# Substitutions in a nanobody against a Gilvibacter HPt domain

The binder covered a mostly helical surface of an HPt domain-containing protein from Gilvibacter, where hydrophobic side chains lay among polar and charged ones. All complexes described here were computer models, and the binding outcomes were predicted from them, not measured.

Target sequence: MEQPNLDYLKEISDGQPEVIAQFVGIIKEEFPGEFEQYQQLMKEKDWQHAAAMVHKLKHKISILGLKEGRAVAVTHEDALKGGDYQHSEAFAAVLNKIEVFLKDK

Starting nanobody (VHH): QVQLVESGGGLVQPGGSLRLSCAASGIKSYVISRGWYRQAPGKQRELVARSYLRTFTKYADSVKGRFTISRDNDKSTVYLQMNSLKPEDTAVYYCNIRGFGFSDMEPDDSWGQGTQVTVSS

Predicted structure:
């Protein structure tokens, strides 16, 4: 099962610990609010703004090395633009993995 | 599309100074670093200076203490101040911006066309 990791971030930062720490810090600062906002938009059935939030979250998913998670995010974003929320459970599972990962950092 | 325009190159005597500028447009969020590379005739392109995010900067050993990379806070412009220039600094200097490649999860590098720096007596 795919898990969040720092491999991509390490590669692109040339392994520099300060750069890695800065990016992890930014993600830790931003992700909880973005996840909460996404959940609220889904609860309100505000599909268009939820899709926009999925778009933002998709970038963090990619940075954390989740290739399969990114594919889920792309599918979910496109579906939500048409009012289709069938992928919400799969996408939520990706976000939960990130939440758990970030607590250990 | 990201576009990078270098300026500030030219002919200068040994010991002289030049300041290179790289104006960038079309940059989206998630830029990791901005930098300068150079390529002398018959040689491979080499790193000169690279600036990550806020404060971390990497310099080639051959330019350390003589060159300084900086950026304009309000503009997408990166600079290279080159002091105490030597004939061996003669090269085409290229601006580089590196970002996340989200689709393939590989670095996404953008390059300028280069500006010639010639250090000659």
């Amino acid at each position: 099962m795919e898990q969040p990791n720092l491999d991509y971030l390490k590669e692109i930062s040339d392994g520099q610990p300060e750069v890695i720490a800065q990016f992890v810090g930014i993600i830790k600062e931003e992700f909880p609010g973005e996840f909460e906002q996404y959940q609220q938009l889904m609860k309100e059935k505000d599909w268009q703004h939820a899709a926009a939030m999925v778009h933002k979250l998709k970038h963090k998913i990619s940075i954390l090395g989740l290739k399969e998670g990114r594919a889920v995010a792309v599918t979910h974003e496109d579906a939500l633009k048409g009012g289709d929320y069938q992928h919400s459970e799969a996408f939520a599972a990706v976000l939960n993995k990130i939440e758990v990962f970030l607590k250990d950092k | 599309q990201v576009q990078l325009v270098e300026s500030g190159g030219g002919l200068v005597q040994p010991g002289g100074s030049l300041r290179l500028s790289c104006a960038a447009s079309g940059i989206k969020s998630y830029v990791i670093s901005r930098g300068w590379y150079r390529q002398a005739p018959g040689k491979q392109r080499e790193l000169v200076a690279r600036s990550y995010l806020r404060t971390f900067t990497k310099y080639a050993d051959s330019v350390k203490g003589r060159f300084t990379i900086s950026r304009d806070n309000d503009k997408s412009t990166v600079y290279l101040q080159m002091n105490s220039l030597k004939p061996e600094d003669t090269a085409v200097y290229y601006c580089n911006i590196r970002g996340f490649g989200f689709s393939d999860m590989e670095p996404d590098d953008s390059w300028g066309q280069g500006t010639q720096v010639t250090v000659s007596s």

Numbering ran sequentially along each chain, without an antibody scheme. Each variant was built on the best design so far, the incumbent, and compared with it.

## 1. P107I

Binder P107, in CDR3, rested against target E11 and I12. P107I was predicted to loosen the binder's hold. Isoleucine kept both contacts, but binder F100 lost target L9, I12 and F23, suggesting that the rigid proline had helped position the loop.

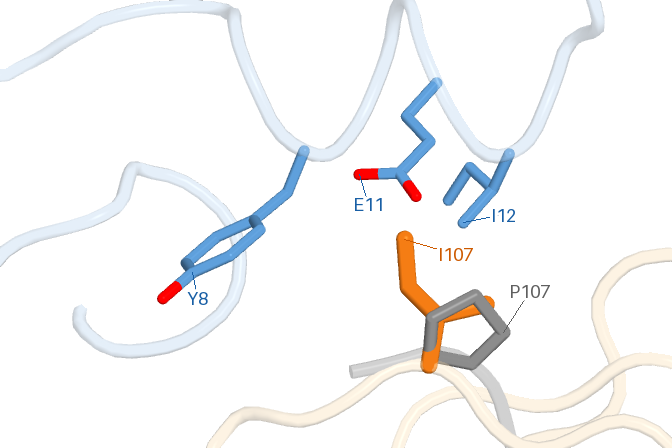
P107I, with the old side chain in gray, the new one in orange, and target Y8, E11 and I12 in blue. These views use one predicted model apiece and draw its polar contacts as dashes; the text goes by what most predictions agree on, which may be fewer bonds.

## 2. F56I

Binder F56, in CDR2, lay across target Q16, E18 and V19. With F56I, predicted binding showed little movement, and the incumbent stayed. Isoleucine lost Q16 but retained E18 and V19, which apparently sufficed.

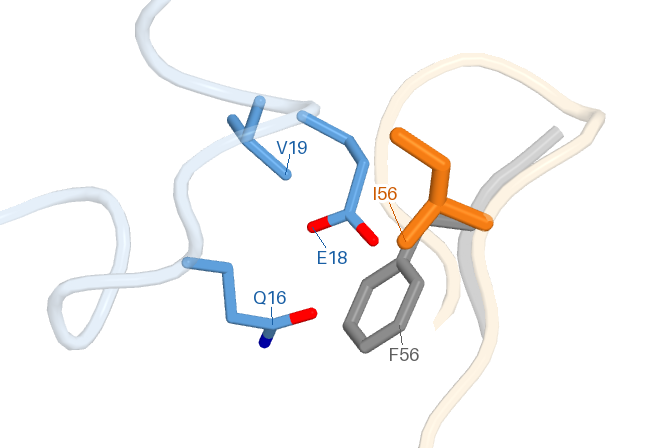
F56I beside target Q16, E18 and V19.

## 3. I32V, L53I, P107F

Binder I32 (CDR1) touched target I12 and F23, binder L53 (CDR2) touched target F23, and binder P107 met target E11 and I12. Together, the substitutions greatly impaired predicted binding. No reliable pose emerged, so the cause remained unclear.

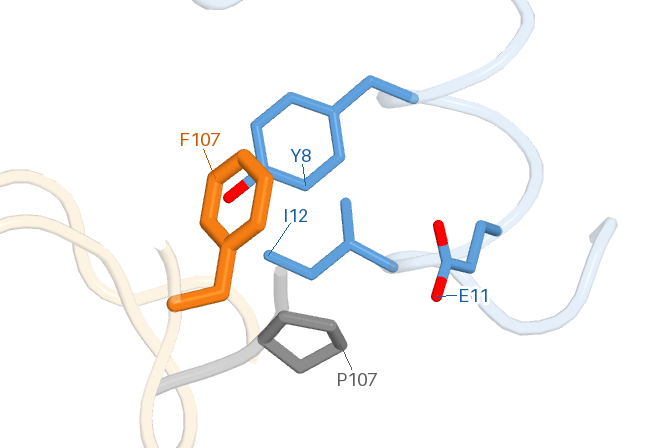
P107F laid onto the earlier pose, with target Y8, E11 and I12.

## 4. Y30T, F56I, E106S

Binder Y30 (CDR1) leaned on target H59 and I63. Binder E106 (CDR3) made a backbone hydrogen bond to target Y8 and sat near target E11. With both replaced alongside F56I, predicted binding was judged worse. T30 had no stable contact, S106 only grazed Y8, and I56 again lost target Q16. Since F56I alone had been neutral, the other substitutions seemed likelier causes.

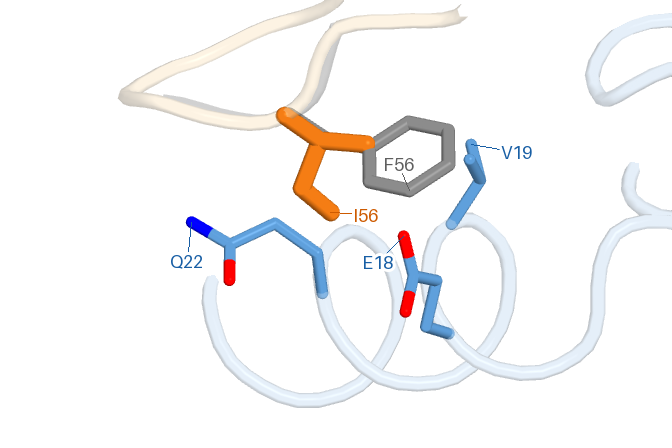
F56I, with the old binder laid onto the new pose, near target E18, V19 and Q22.

## 5. R54F, F100L, S103A

Binder R54 (CDR2) and S103 (CDR3) only brushed target Q22 and R70, respectively, while binder F100 (CDR3) nestled among target Y8, L9, I12, F23 and I63. The substitutions left the predicted hold far tighter, and all three were carried forward.

F54 settled against target Q22, F23 and I26, L100 met target Y8, H59 and I63, and A103 stayed marginal. Binder T55 gained a hydrogen bond to target Q22, and binder M105 a backbone one to target Y8. Covering hydrophobic surface with the new ring plausibly helped, but no substitution was tested alone.

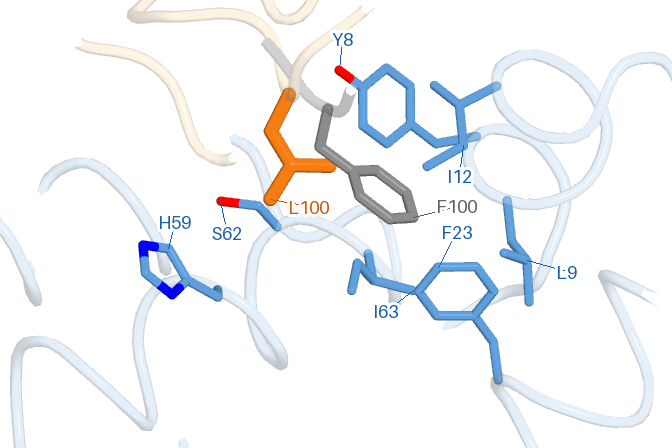
F100L among target Y8, L9, I12, F23, H59, S62 and I63.

## 6. Y30R, R98L, F102G

Binder Y30 touched target H59. In CDR3, binder R98 formed a salt bridge with target D14, and binder F102 grazed target R70. Replacing all three sent predicted binding sharply downward, with no dependable pose. Leucine could not have kept the salt bridge, though its share of the loss was unknown.

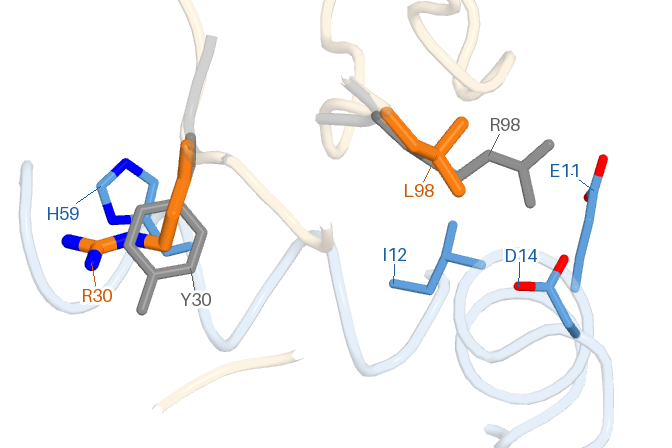
Y30R and R98L laid onto the earlier pose, with target E11, I12, D14 and H59.

## 7. L53P, G99Q, G101F

Binder L53 rested on target F23. In the binder's CDR3, G99 skimmed target Y8 and G101 made a backbone hydrogen bond to it. This combination severely impaired predicted binding, and the binder could not be placed with confidence. Adding a proline and removing two glycines may have distorted the loops.

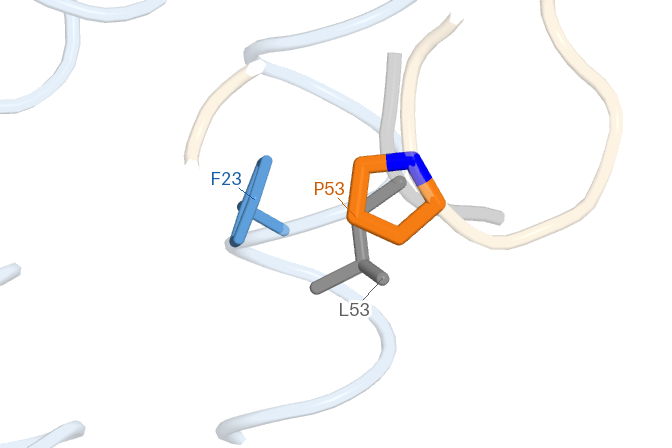
L53P laid onto the earlier pose, beside target F23.

## 8. E106Y

Binder E106 sat close to the like charge of target E11. Predicted binding of the E106Y variant was judged far worse. Tyrosine hardly reached target Y8, and binder M105 lost its backbone hydrogen bond there. Disturbing the loop may have outweighed any relief from charge repulsion.

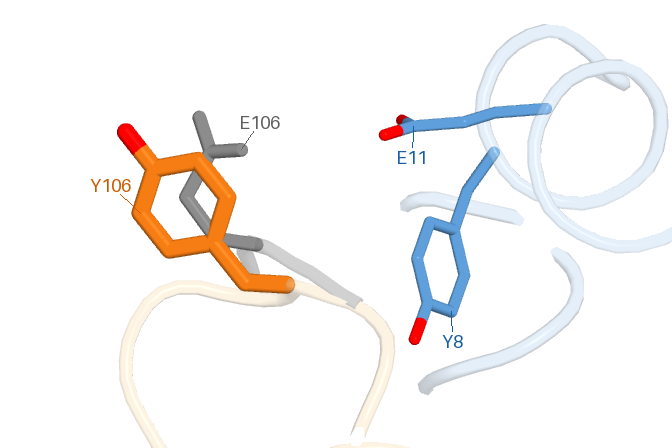
E106Y near target Y8 and E11.

## 9. F102G

Binder F102 made only glancing contact with target R70. F102G tightened the predicted hold and joined the incumbent. Glycine grazed R70 too, so the contacts did not explain the gain. Shedding a little-used ring or freeing the backbone may have helped CDR3 settle.

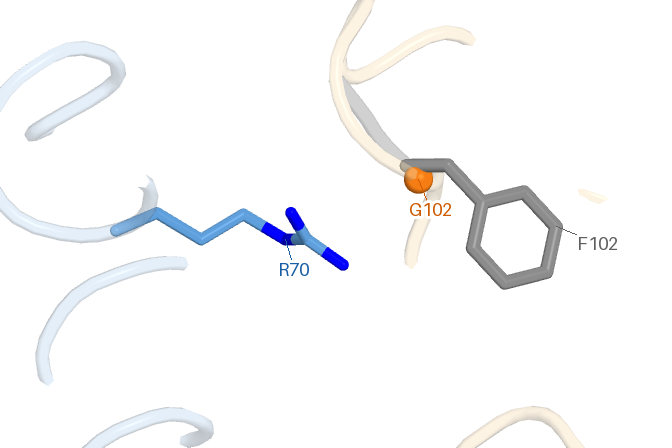
F102G beside target R70.

## 10. Y30R

The ring of binder Y30 lay against target H59. With Y30R alone, predicted binding fell steeply. Arginine scarcely met H59, and binder M105 lost its backbone hydrogen bond to target Y8. A flexible, charged chain seemed a poor replacement for the ring, which may also have contributed in variant 6.

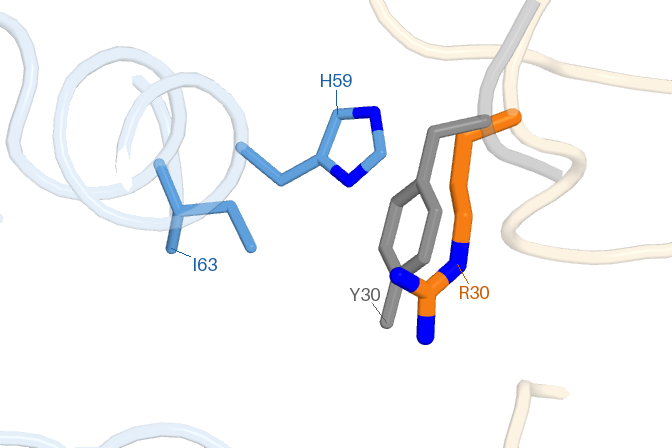
Y30R near target H59 and I63.

## 11. Y52T

Binder Y52, in CDR2, fitted against target S13, D14, Q16 and V19 and hydrogen-bonded to D14. Y52T greatly weakened predicted binding and left the pose uncertain. Threonine also carries a hydroxyl, but it was probably too short to supply the same bond and packing.

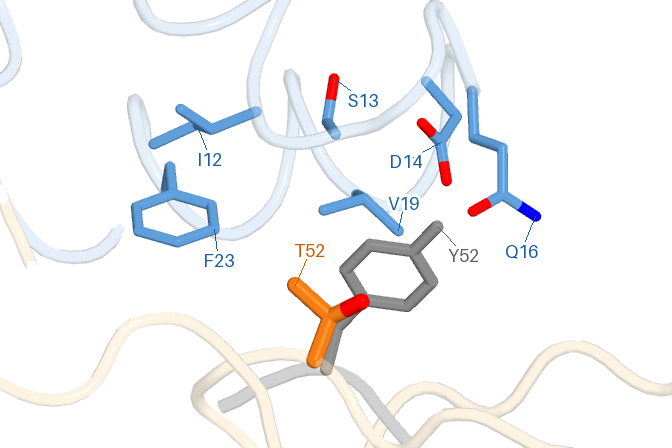
Y52T with target I12, S13, D14, Q16, V19 and F23.

## 12. F56L, R98H, L100M

Binder F56 covered target Q16, E18 and V19, binder R98 paired with target D14, and binder L100 touched target H59 and I63. The variant's predicted binding was rated far worse, and no trustworthy pose resulted. Histidine, shorter than arginine and mostly neutral, probably could not preserve the salt bridge, although the other substitutions may have contributed.

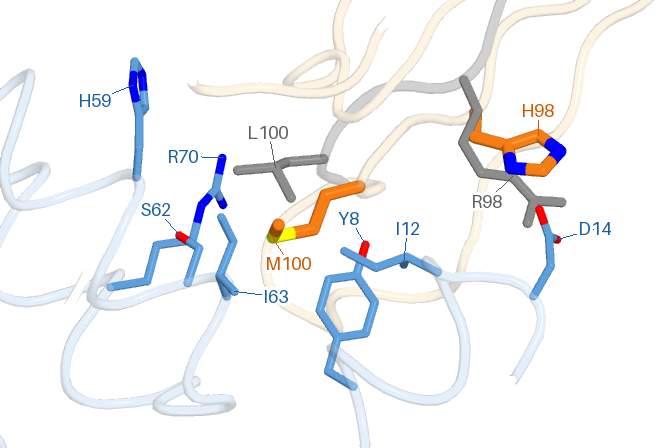
L100M and R98H with target residues including D14, H59 and I63.

## 13. Y30W

Binder Y30 contacted only target H59. Y30W left the predicted hold far looser. Tryptophan reached target F23, H59, K60 and I63, but binder F54 lost target F23, binder T55 its bond to target Q22, and binder P107 its contact with target Y8. The larger ring apparently gained contacts at the expense of the other loops.

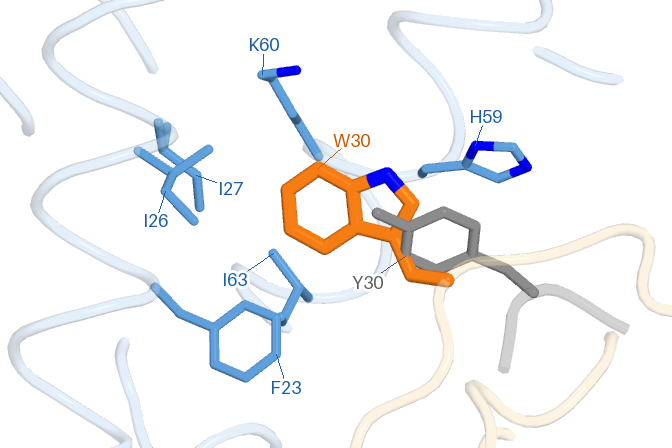
Y30W among target F23, I26, I27, H59, K60 and I63.

## 14. T55Y, F56L, E106G

Binder T55 (CDR2) hydrogen-bonded to target Q22, binder F56 covered target Q16, E18 and V19, and binder E106 lay near target E11. Replacing them drove predicted binding far down. Y55 found no steady partner, L56 traded Q16 for Q22, and G106 only brushed target Y8. Losing the hydrogen bond and loosening CDR3 may have cost more than a salt bridge gained between binder R50 and target D14 repaid.

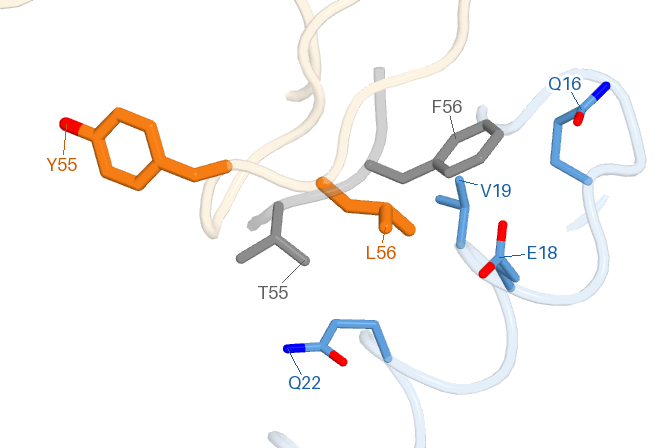
F56L and T55Y beside target Q16, E18, V19 and Q22.

## 15. L100N, G101D, D104E

In CDR3, binder L100 touched target H59 and I63, binder G101 bonded to target Y8, and binder D104 grazed target K67. The substitutions badly impaired predicted binding. N100 hydrogen-bonded to Y8 but left H59 and I63, D101 made no lasting contact, and binder T55 lost its bond to target Q22. Giving up leucine's packing and glycine's flexibility were plausible causes.

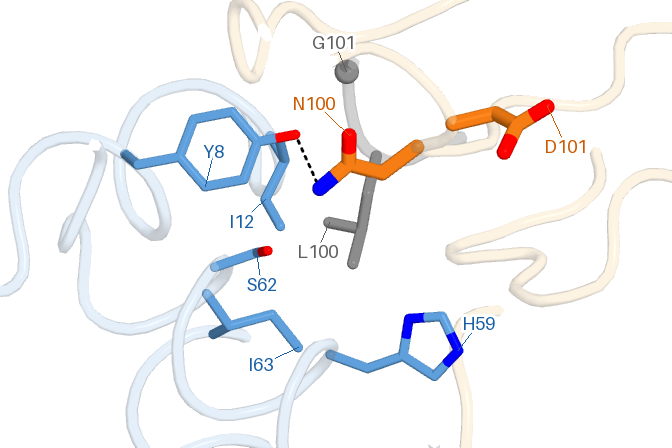
L100N and G101D with target Y8, I12, H59, S62 and I63.

## 16. Y30F

Binder Y30, against target H59, lost its hydroxyl in Y30F. Predicted binding was judged about equivalent, and the incumbent stayed. Phenylalanine kept the contact, suggesting that a ring of this size mattered more than the hydroxyl.

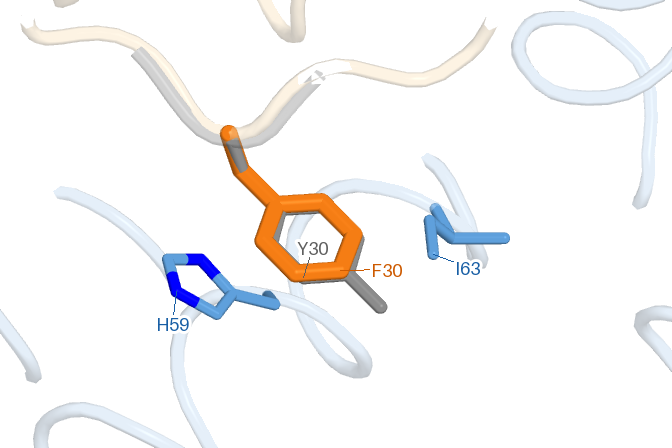
Y30F near target H59 and I63.

## 17. D104E

Binder D104 only just reached target K67. D104E left the predicted hold about as it was and was not kept. The longer glutamate formed a salt bridge with K67, perhaps worth little because water competes for exposed charges. This pointed to the other substitutions as the trouble in variant 15.

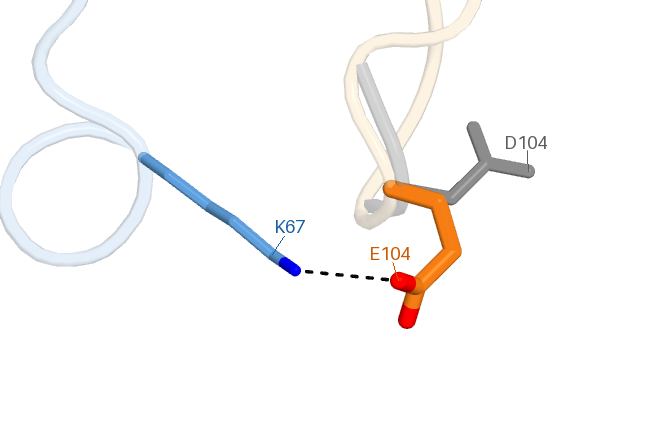
D104E beside target K67.

## 18. F56L, R98K, M105N

Binder M105, in CDR3, lay against target Y8, S62, G65 and K67, with a backbone hydrogen bond to Y8. Binder F56 covered target Q16, E18 and V19, and binder R98 paired with target D14. With all three replaced, predicted binding dropped sharply, and the pose was unresolved. Short, polar asparagine probably could not match methionine's packing, but its effect was not isolated.

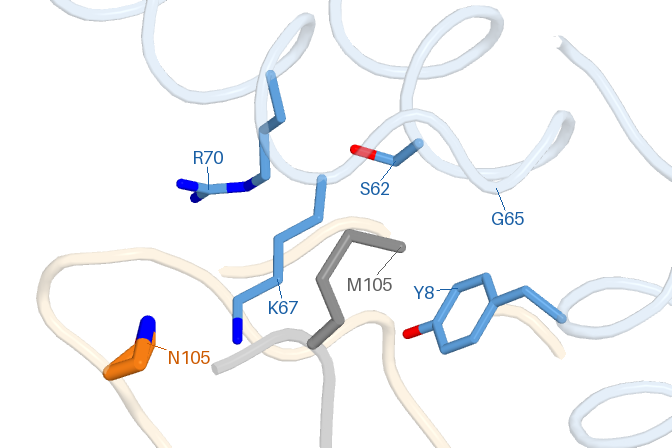
M105N laid onto the earlier pose, with target Y8, S62, G65, K67 and R70.

## The resulting design and the target's preferences

The best design was variant 9, carrying R54F, F100L, F102G and S103A. It was predicted to bind far better than the start, with a confidently modelled interface.

Final sequence: QVQLVESGGGLVQPGGSLRLSCAASGIKSYVISRGWYRQAPGKQRELVARSYLFTFTKYADSVKGRFTISRDNDKSTVYLQMNSLKPEDTAVYYCNIRGLGGADMEPDDSWGQGTQVTVSS

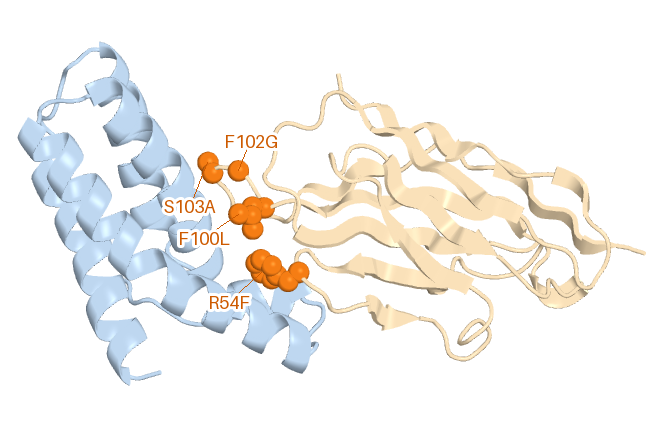
The final complex, with the target in pale blue, the binder in pale orange, and side chains differing from the start as orange spheres.

The predictions favored hydrophobic cover for target I12, F23, I26 and I63, supplied by binder I32, L53, F54 and L100. Target D14 was held by binder Y52 and R98, although the arginine was only ever replaced alongside other residues. Binder T55 offered target Q22 a hydrogen bond. Binder position 30 suited tyrosine or phenylalanine against target H59, and position 56 accepted phenylalanine or isoleucine.

In CDR3, the predictions favored keeping binder G101, M105 and P107 against target Y8, with glycine at 102 and glutamate at 106 despite the nearby like charge. They disfavored arginine or tryptophan at 30, threonine at 52, tyrosine at 106 and isoleucine at 107, and gave no reward for extra contacts that came at the cost of established ones.